# Interface replacements in a minibinder against the FdxN element excision controlling factor protein

An arginine in a loop near the C-terminal helix distinguished the modelled binding site on the FdxN element excision controlling factor protein from Cyanobacteriota. It hydrogen-bonded to three backbone positions of the starting 77-residue minibinder.

Target sequence: MDRVSEYRQIICQFLKDFSKDDPDARLIFDKERDRYLVLHSGWRNDYRFYGCAIHLDLIDGKVWIQQNSTEVMVDRDLEKLGVSPKDIILGFRSPEVRERLAALR

Starting binder sequence: NSEDDARDIAKIAKIIRENVKDERALKVLMKLVKIIAKDPKKAKEALKRLREIVERIDLSDDVALELYKLIERLEKN

Predicted complex (target, then binder):
Amino acid sequence: MDRVSEYRQIICQFLKDFSKDDPDARLIFDKERDRYLVLHSGWRNDYRFYGCAIHLDLIDGKVWIQQNSTEVMVDRDLEKLGVSPKDIILGFRSPEVRERLAALR
Amino acid sequence: NSEDDARDIAKIAKIIRENVKDERALKVLMKLVKIIAKDPKKAKEALKRLREIVERIDLSDDVALELYKLIERLEKN
Repeated sequence: MDRVSEYRQIICQFLKDFSKDDPDARLIFDKERDRYLVLHSGWRNDYRFYGCAIHLDLIDGKVWIQQNSTEVMVDRDLEKLGVSPKDIILGFRSPEVRERLAALR
Repeated sequence: NSEDDARDIAKIAKIIRENVKDERALKVLMKLVKIIAKDPKKAKEALKRLREIVERIDLSDDVALELYKLIERLEKN
């Protein structure tokens, strides 16, 4: 199995595991365009919640984390499942902001 | 001093409540903030976890930077 096909399997397995036993989770896998999402959709009493919990794109052999509204360390979990760290991009952070955050350390 | 720390912790709590929409993430983050405020034995580890989550959750650039600075100030005490 080539790396891209392996990454597709890892992404799908990760999102399925993240969503396991969650009735509010909606998995959306567009395998033709390599777009993979989990939406949270439901109600808490009279409060409507709806939004993207995690959005992963596979682009040119790299896994782009385009959205993570959760407390899950998606990059670390993908690494544990076999995605090389060099192939993981925090797509929701600009490169400039990532450098500024590192400098504050 | 402890009064400055309390103000920083209160600011962190306010920013998290105002900007974190995911209910599960909000619950986890607020639990960490409570530990930082009230449990000296666990505060350092809770701060580390708070930093790690803030670095990886999709908040606006300005919000993320403000939270990071407040967390760093608390870590230096």

Beside this arginine, R93, the binder's loop at positions 57–59 ran along target Q67–T70. Binder helices 2 and 3 met target E71 and its neighbors, while helix 4 lay against target V97, L101 and L104. All structures and binding effects came from computation, not experiment. Each mutant was compared with the parent sequence, meaning the best design up to that point.

## D58L

D58L ranked lower than the parent sequence and was dropped. The aspartate had rested against target Q67 and F92, its backbone hydrogen-bonded to that of N68. The mutant could not be placed reliably, so a poor fit of leucine in this loop was only an inference.

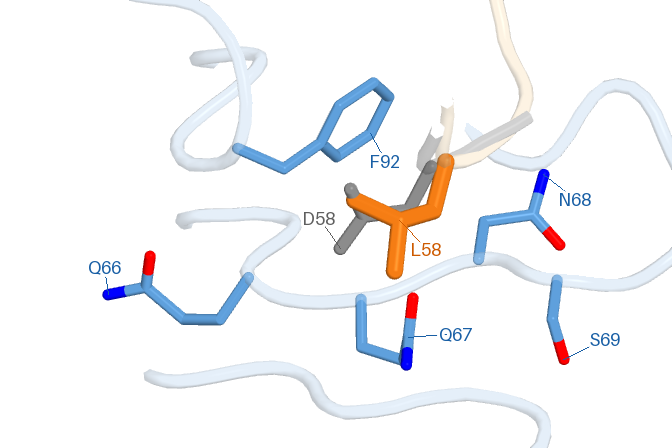
D58L near target Q66–S69 and F92, with the old side chain gray, the new one orange and target residues blue. Only one of the repeated predictions is pictured each time, with dashes for its possible hydrogen bonds; some don't hold up in repeat predictions, and the text doesn't count them.

## E52W

Predicted affinity fell with E52W. In helix 3, the glutamate had touched target M73 and formed a salt bridge with R76. No dependable complex emerged, but a bulky, neutral tryptophan could not have kept that charge pair.

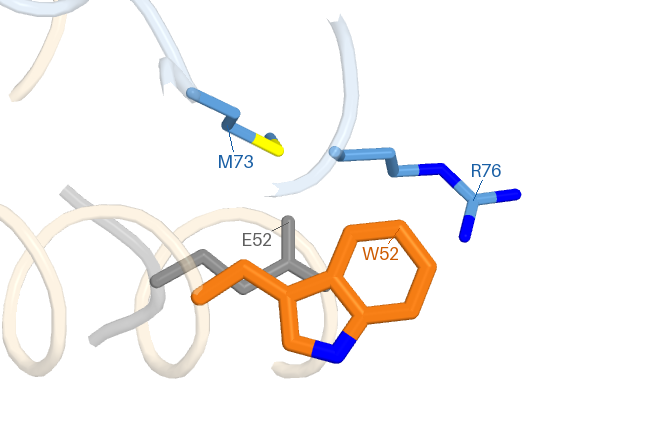
E52W beside target M73 and R76.

## K69W

K69W left the ranking about the same and was not kept. The helix 4 lysine had only grazed target L104, and tryptophan found no lasting contact, suggesting a peripheral position.

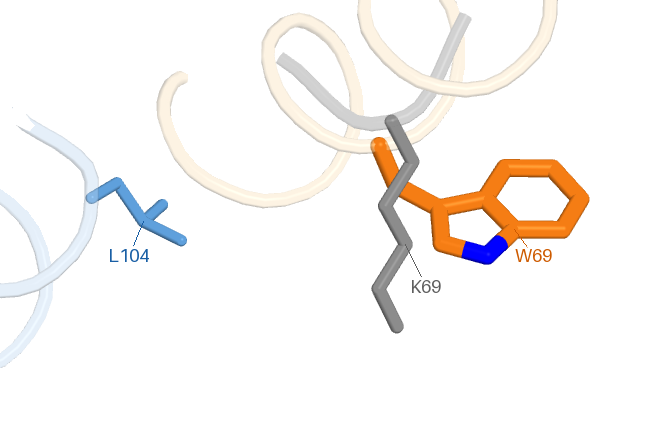
K69W near target L104.

## D58S

D58S was strongly favored by the calculation and became the parent sequence. Serine kept the backbone pairing with target N68 and the contact with F92, while its hydroxyl added a hydrogen bond to the N68 backbone. Binder D61 also gained a salt bridge to target R93. A small hydrogen-bond donor probably suited this close approach of the two main chains better than a carboxylate or leucine.

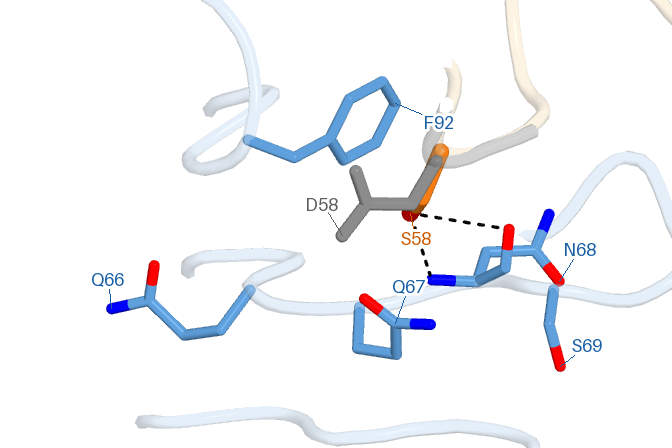
D58S with target Q66–S69 and F92.

## E23D+I53E

E23D+I53E ranked far lower than the new parent sequence. Binder position 23 kept its salt bridge to target R44, and position 53 in helix 3 touched target M73 as well as E71. Placing a carboxylate against E71 was the likelier cause, although the replacements were not tested separately.

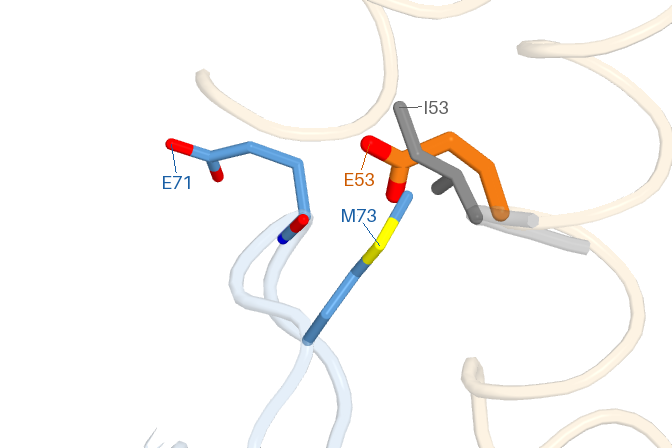
I53E beside target E71 and M73.

## I57R

I57R was predicted to impair binding. The loop isoleucine had lain against target S69 and T70. Arginine contacted target N68 and S69 and hydrogen-bonded to the S69 and T70 backbones. Target R93 gained a bond to the backbone of binder V54 but lost its salt bridge with binder D61. The new polar contacts apparently did not repay the losses.

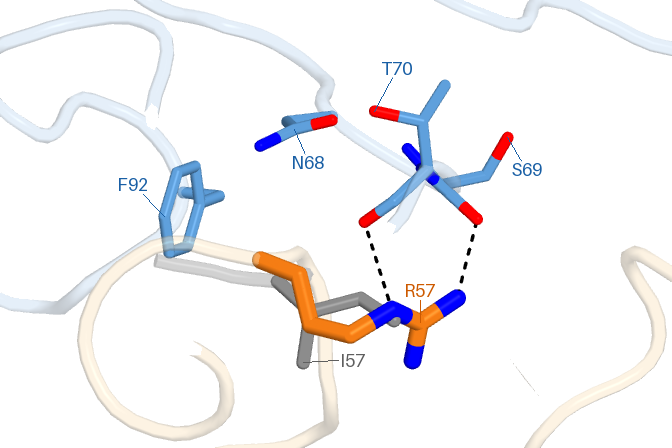
I57R with target N68, S69, T70 and F92.

## I57A

The calculation disfavored I57A. Alanine preserved the backbone bond to target R93 but did not reach S69 or T70, and binder L65 lost contact with target R100. Together with I57R, this suggested a preference for nonpolar bulk here.

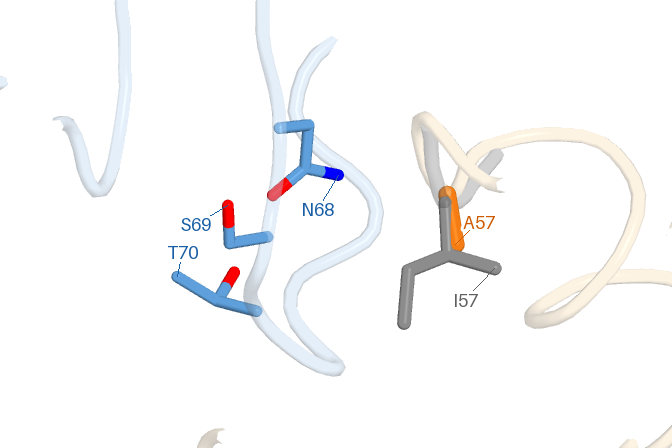
I57A near target N68, S69 and T70.

## S58V

S58V was far less likely to bind, by the model. Serine had made two hydrogen bonds to target N68, whereas the mutant had no reliable bound arrangement. Valine lacked the hydroxyl, and its branched side chain may have crowded the loop.

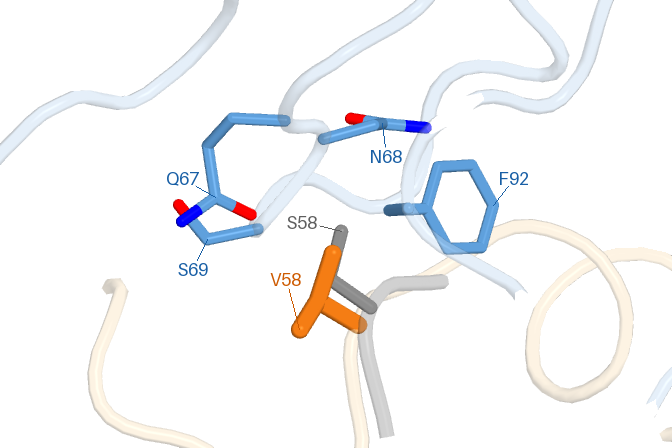
S58V with target Q67–S69 and F92.

## Y68R

Predicted affinity was essentially unchanged by Y68R, so tyrosine stayed. Its ring had joined helix 4 to target L101 and L104, while arginine reached only L104. Gains elsewhere, including a hydrogen bond from binder D61 to the target S94 backbone, may have compensated.

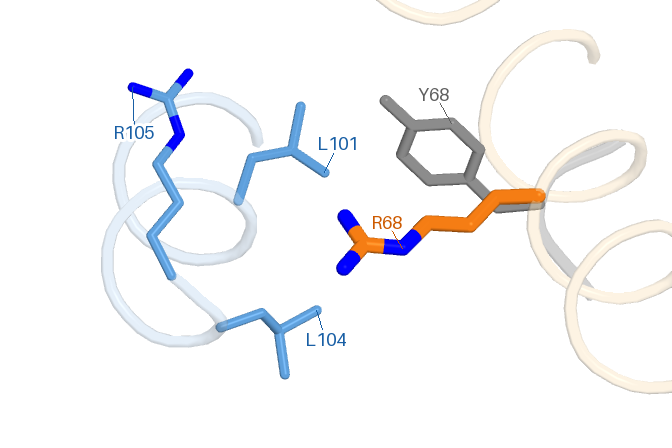
Y68R beside target L101, L104 and R105.

## R24L+E55H

With R24L+E55H, predicted affinity fell sharply. Binder R24 had formed a salt bridge with target E71, and binder E55 another with target R105. Removing both charges plausibly explained why no convincing complex formed in the model, but their separate costs remained unknown.

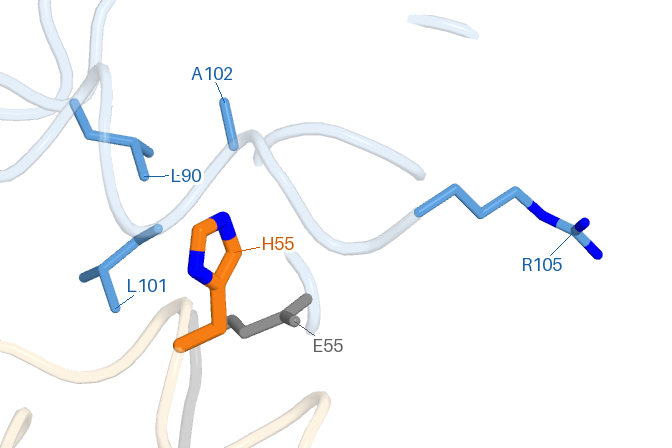
E55H with target L90, L101, A102 and R105.

## E52D

E52D ranked about level with the parent sequence and was not adopted. Aspartate retained both the contact with target M73 and the salt bridge to R76. Set against E52W, this suggested that either acid fitted where a large aromatic ring did not.

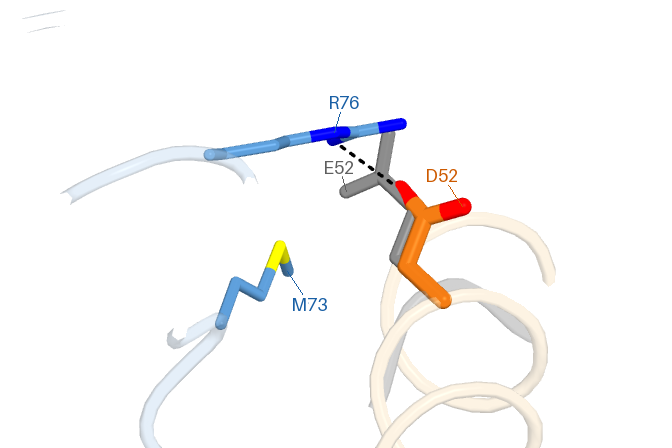
E52D beside target M73 and R76.

## A25S

A25S was strongly disfavored by the calculation. The helix 2 alanine had sat against target T70 and E71, and the mutant's placement was uncertain. A hydroxyl may have been costly to bury there without a hydrogen-bond partner.

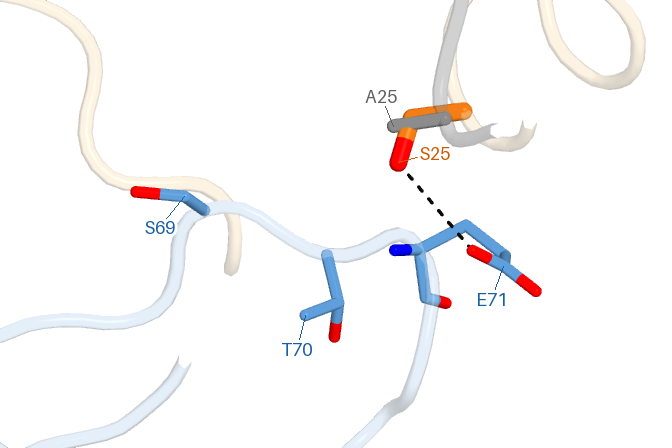
A25S near target S69, T70 and E71.

## E23D+D61L

E23D+D61L was predicted to impair binding severely. Binder D61, in helix 4, had formed a salt bridge with target R93, hydrogen-bonded to S94 and touched V97. The mutant gave no trustworthy complex. Because binder D23 had earlier preserved the pairing with target R44, suspicion fell on D61L, though E23D was present in both poorly ranked pairs and could not be cleared.

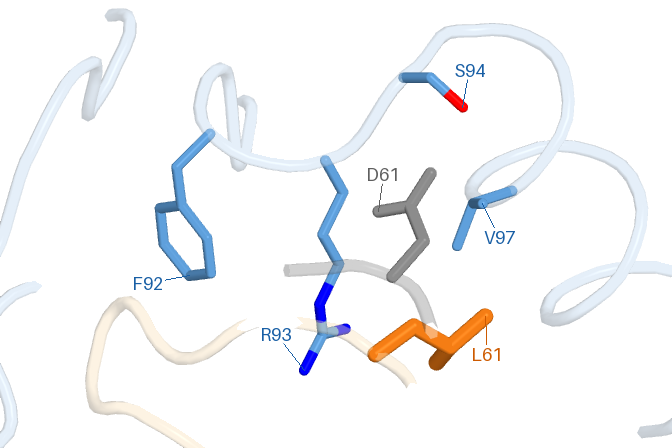
D61L with target F92, R93, S94 and V97.

## A64E+L65W

A64E+L65W ranked lower. In helix 4, glutamate formed a salt bridge with target R93, which alanine had scarcely reached. However, tryptophan lost the leucine's contacts with target R100 and L101, and binder D61 separated from target V97. Poorer packing between the helices may have outweighed the added charge pair.

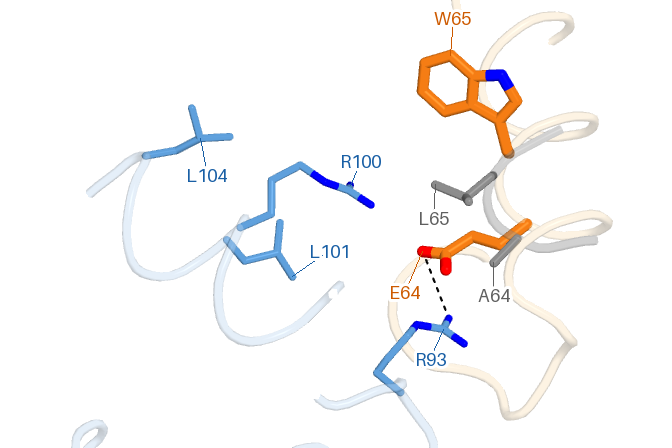
A64E+L65W near target R93, R100, L101 and L104.

## A25L

Predicted affinity rose greatly with A25L, which joined D58S in the parent sequence. Leucine covered target S69 in addition to T70 and E71, while binder I57 gave up its contacts with S69 and T70. Binder R24 gained a salt bridge to target D24 and a contact with H40, and binder R49 bonded to the target E71 backbone. Binder D22 also no longer lay near the like charge of target E71. With A25S, the result suggested a space best filled by a larger nonpolar group.

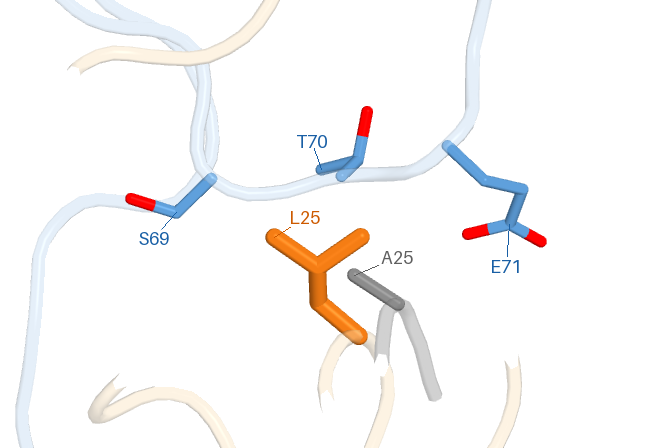
A25L beside target S69, T70 and E71.

## L59I+E72V

L59I+E72V ranked higher, and both replacements were carried forward. Loop position 59 kept its backbone bond to target R93. In helix 4, valine brushed target L104, where glutamate had made no stable contact. Binder L65 regained target R100 and L101, and the binder I57 backbone bonded to R93, although binder E52 and S58 lost links to target R76 and Q67, respectively. Helix 4 may have seated better, but neither replacement could be credited alone.

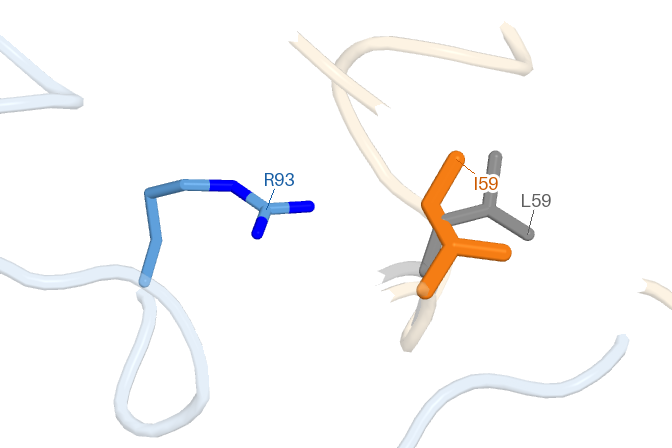
L59I near target R93.

## E23P+Y68V

The calculation was largely indifferent to E23P+Y68V, and the parent sequence stood. Proline exchanged a salt bridge to target R44 and contact with Y47 for packing against R44 and F49. Valine still reached target L101 and L104, but not R105. Both positions seemed tolerant, unless opposing effects cancelled.

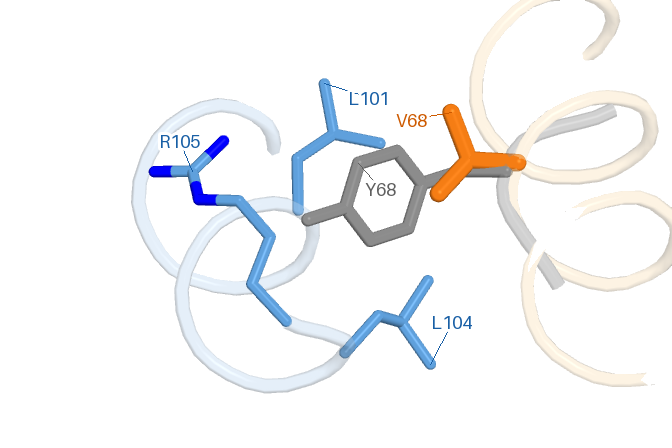
Y68V with target L101, L104 and R105.

## R17G

R17G made no appreciable difference to predicted binding and was not retained. Neither residue at this helix 1 position engaged the target consistently.

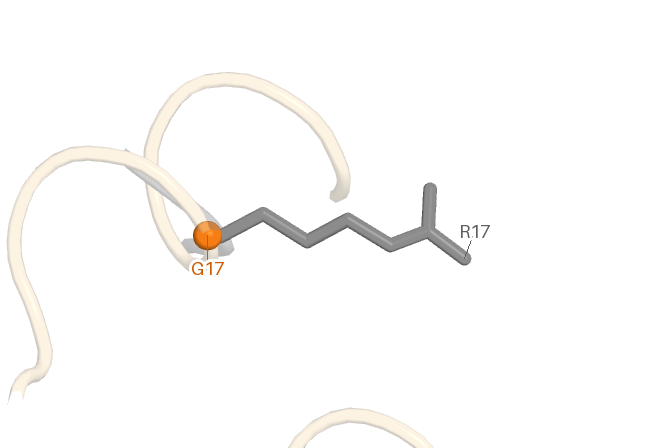
R17G, with no target residue near enough to be drawn.

## A25L+D58S+L59I+E72V and the preferences of the site

The best design combined A25L+D58S+L59I+E72V. It ranked far higher than the start, and its interface was predicted with confidence.

Final binder sequence: NSEDDARDIAKIAKIIRENVKDERLLKVLMKLVKIIAKDPKKAKEALKRLREIVERISISDDVALELYKLIVRLEKN

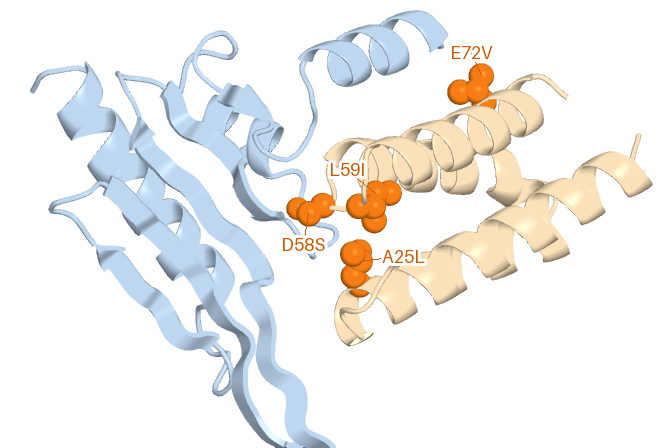
The final complex, with the target pale blue, the binder pale orange and side chains that differ from the start as orange spheres.

The predictions favored a close fit to target N68–E71, with a small hydrogen-bond donor, serine, at binder position 58 and a sizeable nonpolar residue, leucine, at 25. Isoleucine was preferred at 57, and I59 with V72 was favored as a pair. In the best model, target R93 was held by the binder backbone at 57 and 59 and by an acid at 61, while binder L65 covered target V97, R100 and L101. Binder R24 complemented target D22 and D24, and binder R56 paired with target D75. Binder positions 17, 68 and 69 appeared permissive, and 52 accepted either acid.

The predictions disfavored nonpolar side chains at binder position 58, serine at 25, alanine or arginine at 57, and tryptophan at 52. Less certainly, because the evidence came from paired replacements, they also argued against an acid at 53 facing target E71, tryptophan at 65, and removal of the charges at 24, 55 and 61.